A tyrosine on a short helix, with phenylalanines close by and charged residues around them, marked this site on the calcium/calmodulin-dependent protein kinase type II subunit delta-like protein of Ptychodera flava. The binder was a 120-residue nanobody. All structures and binding changes described here were computational predictions, not measurements.

Target sequence: MAKSFRRESGQRLHQSPLRATYTFSAGVIISLLLLGVKTTKADEDPKEEIIRITKEMLHAIDHRDFNTYRNMTVNYLSCFEPQTKGQLVEGLDFHKYFFDRFPISDGPTTIVNPRVHLFGTDVACIGYVRLRQRMVGSTAEVLQTQETRVWQKINGQWKLIHFHRSDS

Starting nanobody: QVQLQESGGGLVQAGGSLRLSCAASGSTSSIDDMGWYRQAPGKEREFVAGIASDGITYYADSVKGRFTISRDNDTVYLQMNSLKPEDTAVYYCAALEITDIDREKWVDYWGQGTQVTVSS

This is the structural model for those sequences.
Amino acid sequence: MAKSFRRESGQRLHQSPLRATYTFSAGVIISLLLLGVKTTKADEDPKEEIIRITKEMLHAIDHRDFNTYRNMTVNYLSCFEPQTKGQLVEGLDFHKYFFDRFPISDGPTTIVNPRVHLFGTDVACIGYVRLRQRMVGSTAEVLQTQETRVWQKINGQWKLIHFHRSDS
Amino acid sequence: QVQLQESGGGLVQAGGSLRLSCAASGSTSSIDDMGWYRQAPGKEREFVAGIASDGITYYADSVKGRFTISRDNDTVYLQMNSLKPEDTAVYYCAALEITDIDREKWVDYWGQGTQVTVSS
């Protein structure tokens, strides 16, 4: 017995037999395929790529999506957090504890003034200020942290290997 | 201020058991969670287990099913069974005071560590 969880709702969607390498949202993908445009990942500025994956990871963190977070990190991920009081902590179990312990932190999140340093094609360091607009009690507040993250491309995929987070 | 004092470390043969204890003193009424981290030679400190004041427990995958964390007021225990040489480390007690859950802020406190050595 197999259950299919296809997105199709009975509409006829034609997939072009032209096997283009294009993958976008439905509307954008169709337009780019008709123009023969390759995927933006292959043509993306490497610094813009690091900013994009950092935003994706922060979204996973804010929404406690541990499966996405784990897929974007190495299992030996090391970090400094304000909570660790200067101790370097390794492994994803600390992060799973954090994800399980705190509620979803939904609301706008912004990366401010990101600075990316590339080291060859396979290593990047990004620094930024993270702003989160959140309700604290009945008051809307902006929460600020300073973050540095180190990414390494492993087997063709960017993985987070280390980060430092501080607050002010 | 909270001070943490670990005890119960030592030398044990593989397959054996140890029980660690950690007593908190000082301003202990504010403690929400207590737990254990460990640091093996040449490695970084890693989370082992935690227990919240409501009794909910958290375990690292590598110790799940072998280690049991428990808590009696301001004393936390770690029962370590089926010990492996890979469990050799300095074990650190930690306590956590959540100061602002909406801002994801806490203050942590650390013990001085107790050595656990598992020989084959």

Numbering runs sequentially along each chain, not by an antibody scheme. In the starting model, binder Asp33, Phe47 and Tyr58 met that tyrosine, target Tyr97. The framework also lay along the target loop from Gln87 to Glu90, while CDR3 covered target Phe98 and Phe102 and reached the charged residues beyond.

## Candidate 1: position 105

The change was lysine 105 to aspartate in CDR3, where the lysine had formed a salt bridge with target Asp167. Predicted binding improved greatly, and this candidate became the reference.

Asp105 only grazed target Gln83, and binder Asp108 lost its contact with target Lys85. These contacts did not explain the gain, but the modelled salt bridge was evidently dispensable.

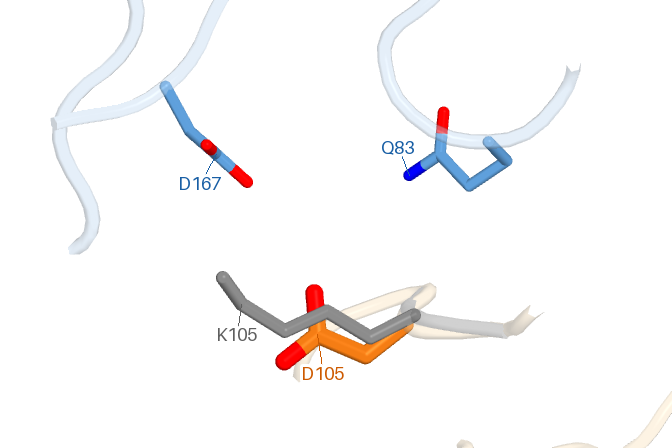
Lysine 105 (gray) to aspartate (orange), with target Gln83 and Asp167 in blue. Throughout, dashed lines are the polar contacts of just the one model drawn; the description keeps to bonds found in a majority of the models.

## Candidate 2: positions 58 and 105

This candidate combined tyrosine 58 to phenylalanine in CDR2 with aspartate 105 to isoleucine. Tyr58 had rested against Tyr97, Asp100 and Arg101 of the target helix, and Asp105 had brushed target Gln83. The pair was a predicted setback and was dropped.

Phe58 kept the same neighbors, while Ile105 found no lasting partner. Binder Glu104 lost a backbone hydrogen bond to target Gln83, and binder Asp108 gained one to target Lys85. Either the missing hydroxyl or the missing charge could have mattered.

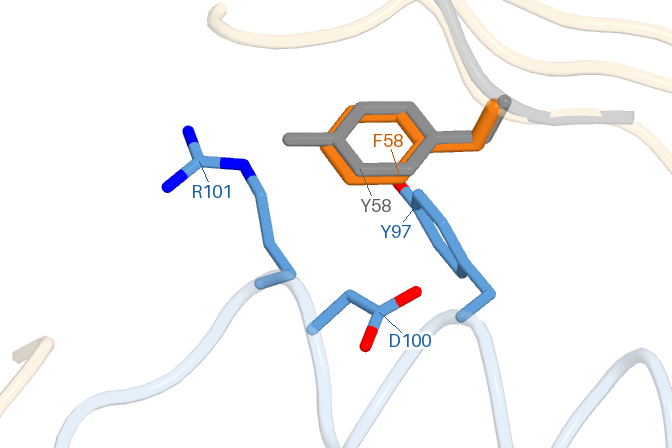
Tyrosine 58 to phenylalanine, with target Tyr97, Asp100 and Arg101.

## Candidate 3: position 58

Changing tyrosine 58 to glutamine replaced the ring against the target helix with a flexible amide. The variant was predicted to be a far weaker binder than the reference.

It could not be placed reliably on the target. Glutamine can make hydrogen bonds, but probably lacked the broad face needed against target Tyr97 and Arg101.

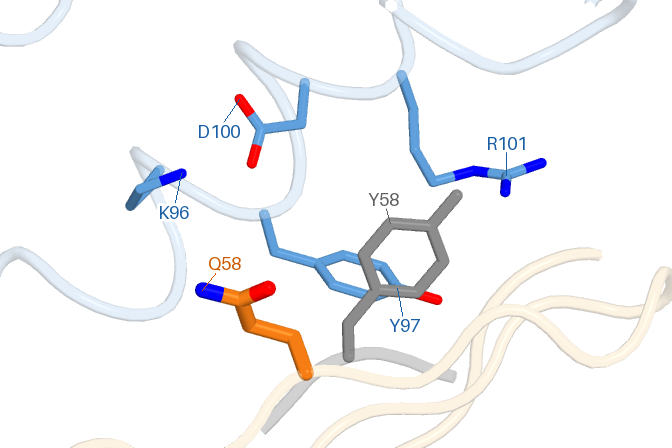
Tyrosine 58 to glutamine, with target Lys96, Tyr97, Asp100 and Arg101.

## Candidate 4: positions 58 and 96

Tyrosine 58 to phenylalanine, at the same helix contact, came with leucine 96 to tyrosine in CDR3, where the leucine had only skimmed target Tyr97. Computationally, this candidate bound much less favorably than the reference.

Phe58 retained its partners, but Tyr96 made no stable contact, the binder shifted, and its Asp102 left target Val136 and Gly137. The bulkier residue at 96 may have displaced CDR3, although neither change was tried alone.

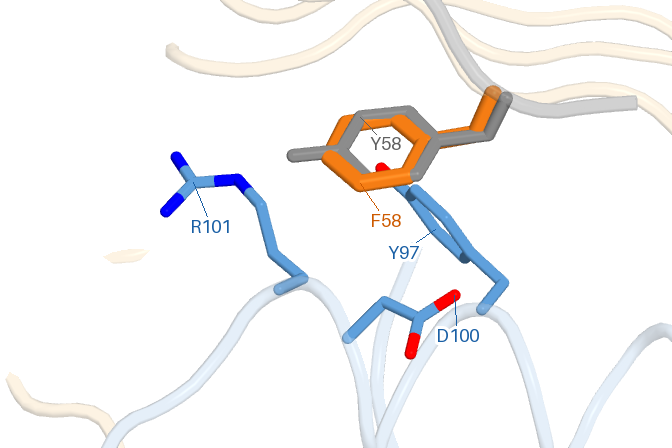
Tyrosine 58 to phenylalanine, beside target Tyr97, Asp100 and Arg101.

## Candidate 5: positions 58 and 103

Tyrosine 58 to aspartate, facing the helix, was paired with arginine 103 to valine in CDR3. Arg103 had lain against target Val136 and Leu143 and formed a salt bridge with Glu141. In the model, this looked like a far worse binder than the reference.

No dependable binding arrangement emerged. Losing the ring, the salt bridge or both could have been responsible.

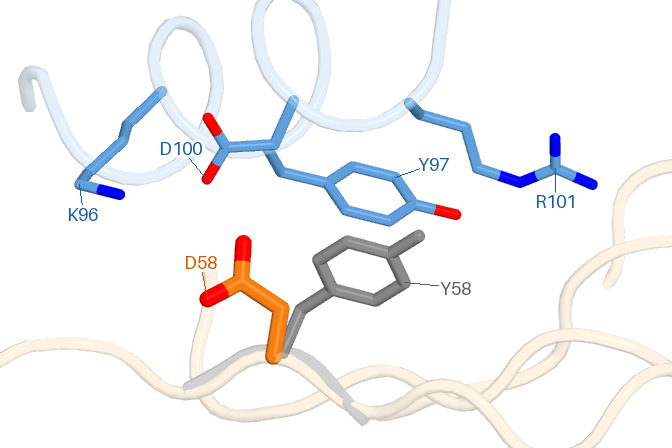
Tyrosine 58 to aspartate, overlaid on the reference pose, with target Lys96, Tyr97, Asp100 and Arg101.

## Candidate 6: positions 102 and 108

The changes were aspartate 102 to arginine and aspartate 108 to threonine, both in CDR3. Asp102 had touched target Val136 and hydrogen-bonded to the Gly137 backbone, while Asp108 had leaned on target Gln83. Computed binding improved, and both changes joined Asp105 in the reference.

Arg102 made a backbone hydrogen bond to target Arg134, and Thr108 bonded to the backbone of target Gln83 through both its own backbone and its side chain. Binder Arg103 lost contact with target Val136. Threonine's short, hydroxyl-bearing side chain plausibly suited the exposed loop backbone, but the gain belonged to the pair.

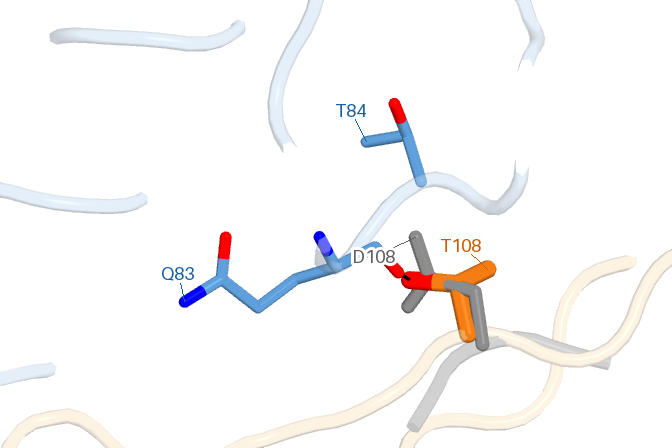
Aspartate 108 to threonine, with target Gln83 and Thr84.

## Candidate 7: positions 32 and 106

Aspartate 32 to glutamate in CDR1 accompanied tryptophan 106 to aspartate in CDR3. Asp32 had just reached target Arg101, whereas Trp106 had sat against target Gln83 and Phe102. The prediction was a large setback.

The binder had no clear placement on the target. Putting a small, charged residue beside a hydrophobic patch seemed the likelier cause, though the change at 32 could not be excluded.

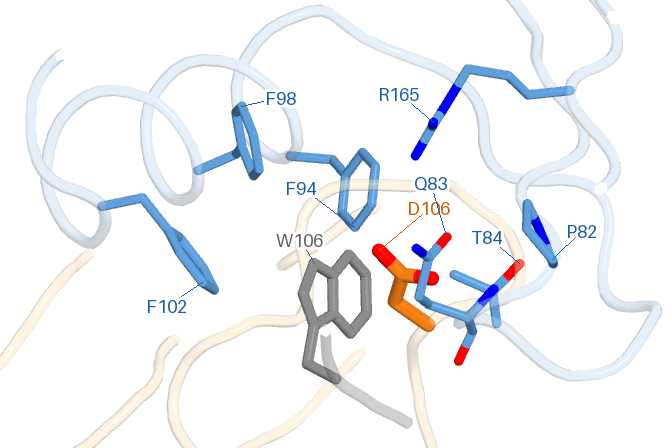
Tryptophan 106 to aspartate, overlaid on the reference pose, with target residues including Gln83, Phe94, Phe98 and Phe102.

## Candidate 8: positions 104 and 107

This candidate changed glutamate 104 to valine and valine 107 to isoleucine in CDR3. Glu104 had formed salt bridges with target Arg64 and Arg132 and touched Phe98; Val107 had rested on target Lys85. The variant was modelled as a weaker binder than the reference.

Val104 met target Phe98 and Phe102 and made a backbone hydrogen bond to Gln83, while Ile107 stayed on target Lys85. The added hydrophobic contact probably did not repay the lost salt bridges, although the changes were not separated.

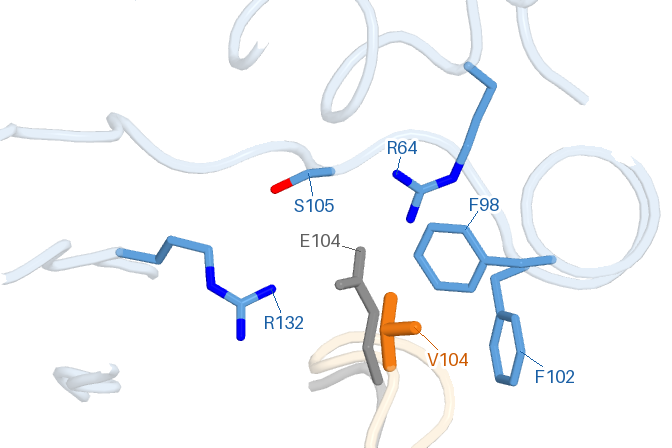
Glutamate 104 to valine, with target Arg64, Phe98, Phe102, Ser105 and Arg132.

## Candidate 9: position 33

The change was aspartate 33 to tyrosine in CDR1. Asp33 had hydrogen-bonded to target Tyr97 and formed a salt bridge with Arg101. Computationally, the candidate bound unfavorably compared with the reference.

Tyr33 lay against target Phe94 and Tyr97, and binder Asp32 took over the polar bonds. However, binder Glu44, Phe47 and Tyr58 lost contact with target Glu90, Tyr97 and Arg101, respectively. The new ring seemed to fit at the expense of existing packing.

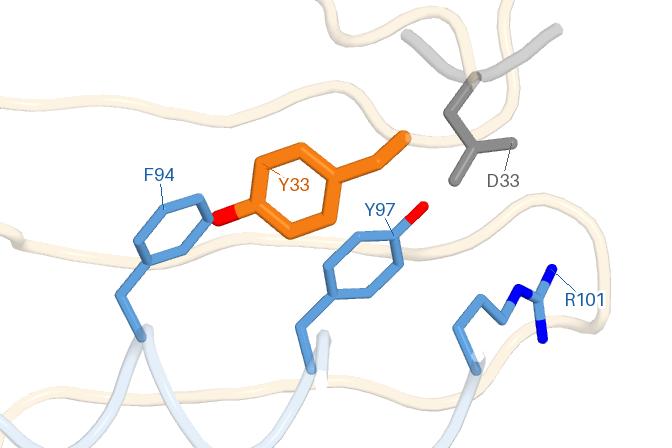
Aspartate 33 to tyrosine, with target Phe94, Tyr97 and Arg101.

## Candidate 10: position 106

Tryptophan 106 to tyrosine put a smaller aromatic residue where the indole had met target Gln83 and Phe102. As modelled, the variant looked like neither a better nor a worse binder, and the reference kept Trp106.

Tyr106 held both contacts and also reached target Phe98, suggesting that either ring could cover this patch.

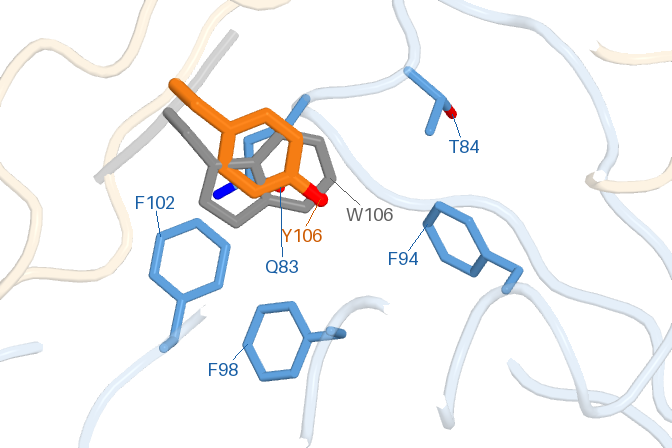
Tryptophan 106 to tyrosine, with target Gln83, Thr84, Phe94, Phe98 and Phe102.

## Candidate 11: position 58

Tyrosine 58 to aspartate was now made alone, at the contact with target Tyr97, Asp100 and Arg101. Predicted binding deteriorated sharply.

No reliable complex was found, so this change sufficed for a loss like that of candidate 5. Repulsion from target Asp100 was possible, but neutral glutamine had also fared badly, pointing to the missing ring as the shared cause.

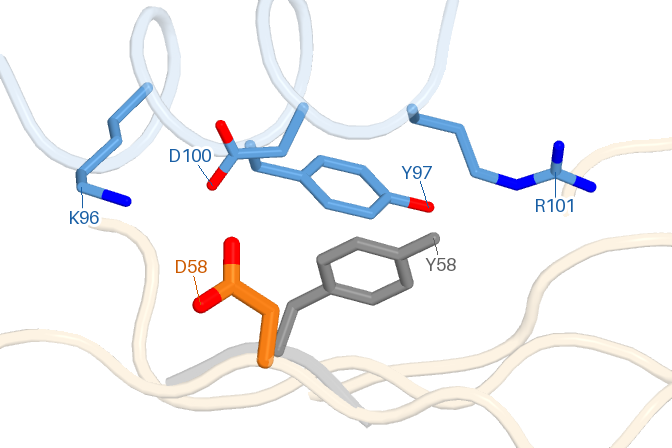
Tyrosine 58 to aspartate, laid onto the reference pose beside target Lys96, Tyr97, Asp100 and Arg101.

## Candidate 12: positions 103 and 104

Arginine 103 to leucine came with glutamate 104 to aspartate. Arg103 had engaged target Glu141 and Leu143, and Glu104 had engaged target Arg64, Arg132 and Phe98. The pair was predicted to be a wash and was not carried forward.

Leu103 gave up the salt bridge but nestled against target Arg134, Val136, Glu141 and Leu143. Asp104 preserved both of its salt bridges and the Phe98 contact. Packing may have substituted for charge at 103, while the shorter acid appeared adequate at 104.

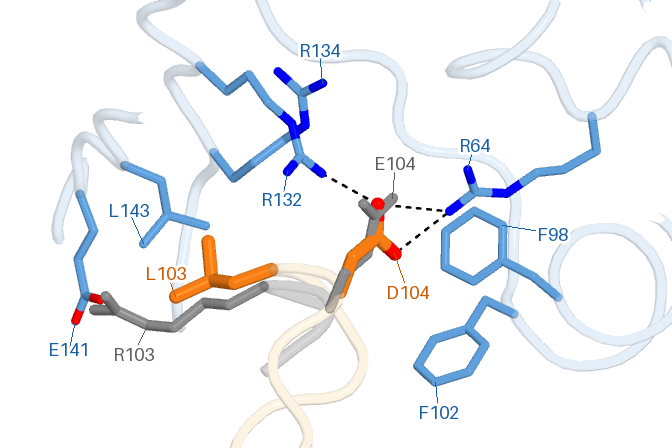
Arginine 103 to leucine and glutamate 104 to aspartate, with target residues including Arg64, Arg132, Glu141 and Leu143.

## Candidate 13: position 98

The change was isoleucine 98 to tyrosine, at a CDR3 position that had touched target Phe102. The variant was expected to be a weaker binder than the reference.

Tyr98 made no persistent contact, and binder Ile101 also came away from Phe102. The longer ring probably could not fit where the compact, branched side chain had.

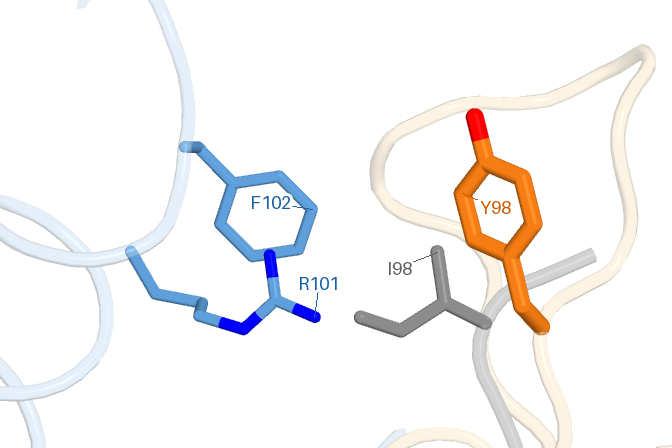
Isoleucine 98 to tyrosine, with target Arg101 and Phe102.

## Candidate 14: position 103

Arginine 103 to tyrosine replaced the residue that had paired with target Glu141 and rested on Leu143. Computationally, this candidate bound comparably to the reference, which stayed unchanged.

Tyr103 lay against target Arg134 and Leu143 and hydrogen-bonded to the Met135 backbone. As with leucine, other contacts seemed to compensate for the salt bridge.

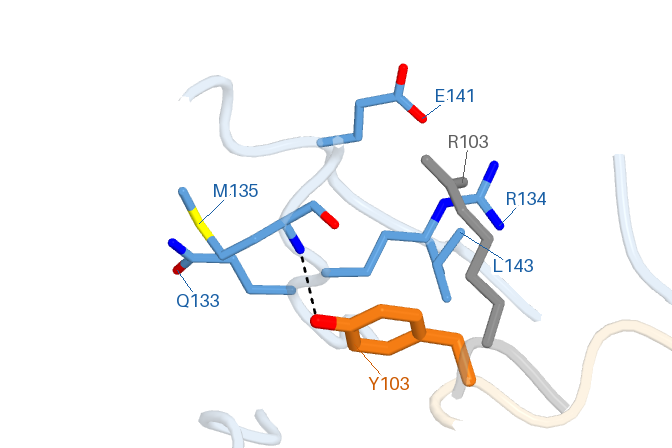
Arginine 103 to tyrosine, with target Gln133, Arg134, Met135, Glu141 and Leu143.

## Candidate 15: position 32

Aspartate 32 to tryptophan enlarged a CDR1 residue that had made only glancing contact with target Arg101. In the prediction, the variant looked like a much worse binder than the reference.

Trp32 merely brushed target Tyr97 and Arg101, yet the binder moved and its Arg103 lost target Leu143. The bulk may have disturbed CDR1, but the local contacts did not explain so large a loss.

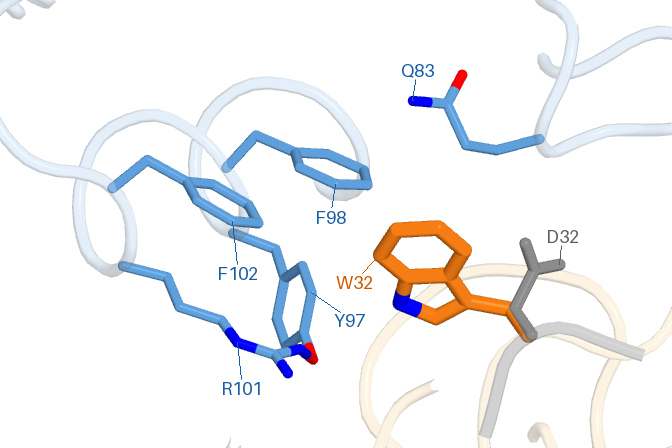
Aspartate 32 to tryptophan, with the reference overlaid on the candidate's pose, near target Gln83, Tyr97, Phe98, Arg101 and Phe102.

## What the predictions favored

Candidate 6 was the best design overall, with far better predicted binding than the start and a confidently modelled interface. It carried lysine 105 to aspartate, aspartate 102 to arginine and aspartate 108 to threonine.

Final nanobody: QVQLQESGGGLVQAGGSLRLSCAASGSTSSIDDMGWYRQAPGKEREFVAGIASDGITYYADSVKGRFTISRDNDTVYLQMNSLKPEDTAVYYCAALEITDIRREDWVTYWGQGTQVTVSS

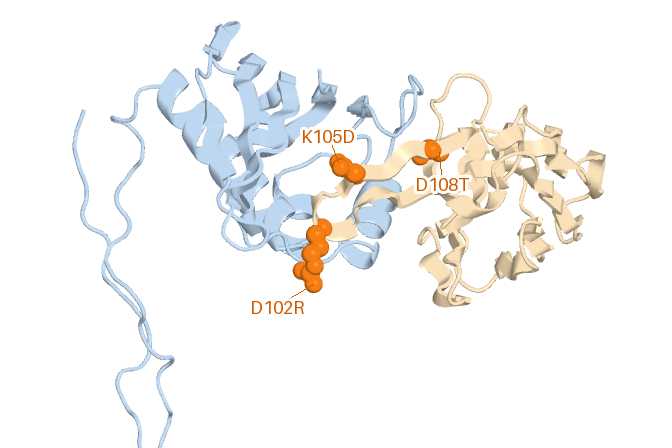
The final complex, with the target in pale blue, the binder in pale orange and the side chains changed from the start as orange spheres.

Against target Tyr97 and Arg101, the predictions favored an aromatic ring at binder position 58, with tyrosine the best supported, and a small acid at 33. Around target Phe98 and Phe102, they favored isoleucine at 98 and tryptophan or tyrosine at 106. Target Arg64 and Arg132 appeared to want an acid of either length at 104, though that evidence came from paired changes. Framework residues Tyr37, Glu44, Arg45 and Phe47 also carried the interface but were never varied.

Elsewhere in CDR3, the predictions preferred aspartate to lysine at 105, and Arg102 with Thr108 to the original aspartates. Position 103 accepted tyrosine or, alongside Asp104, leucine. They argued against trading the ring at 58, and probably that at 106, for a smaller polar side chain, and against adding aromatic bulk at binder positions 32, 33, 98 and possibly 96.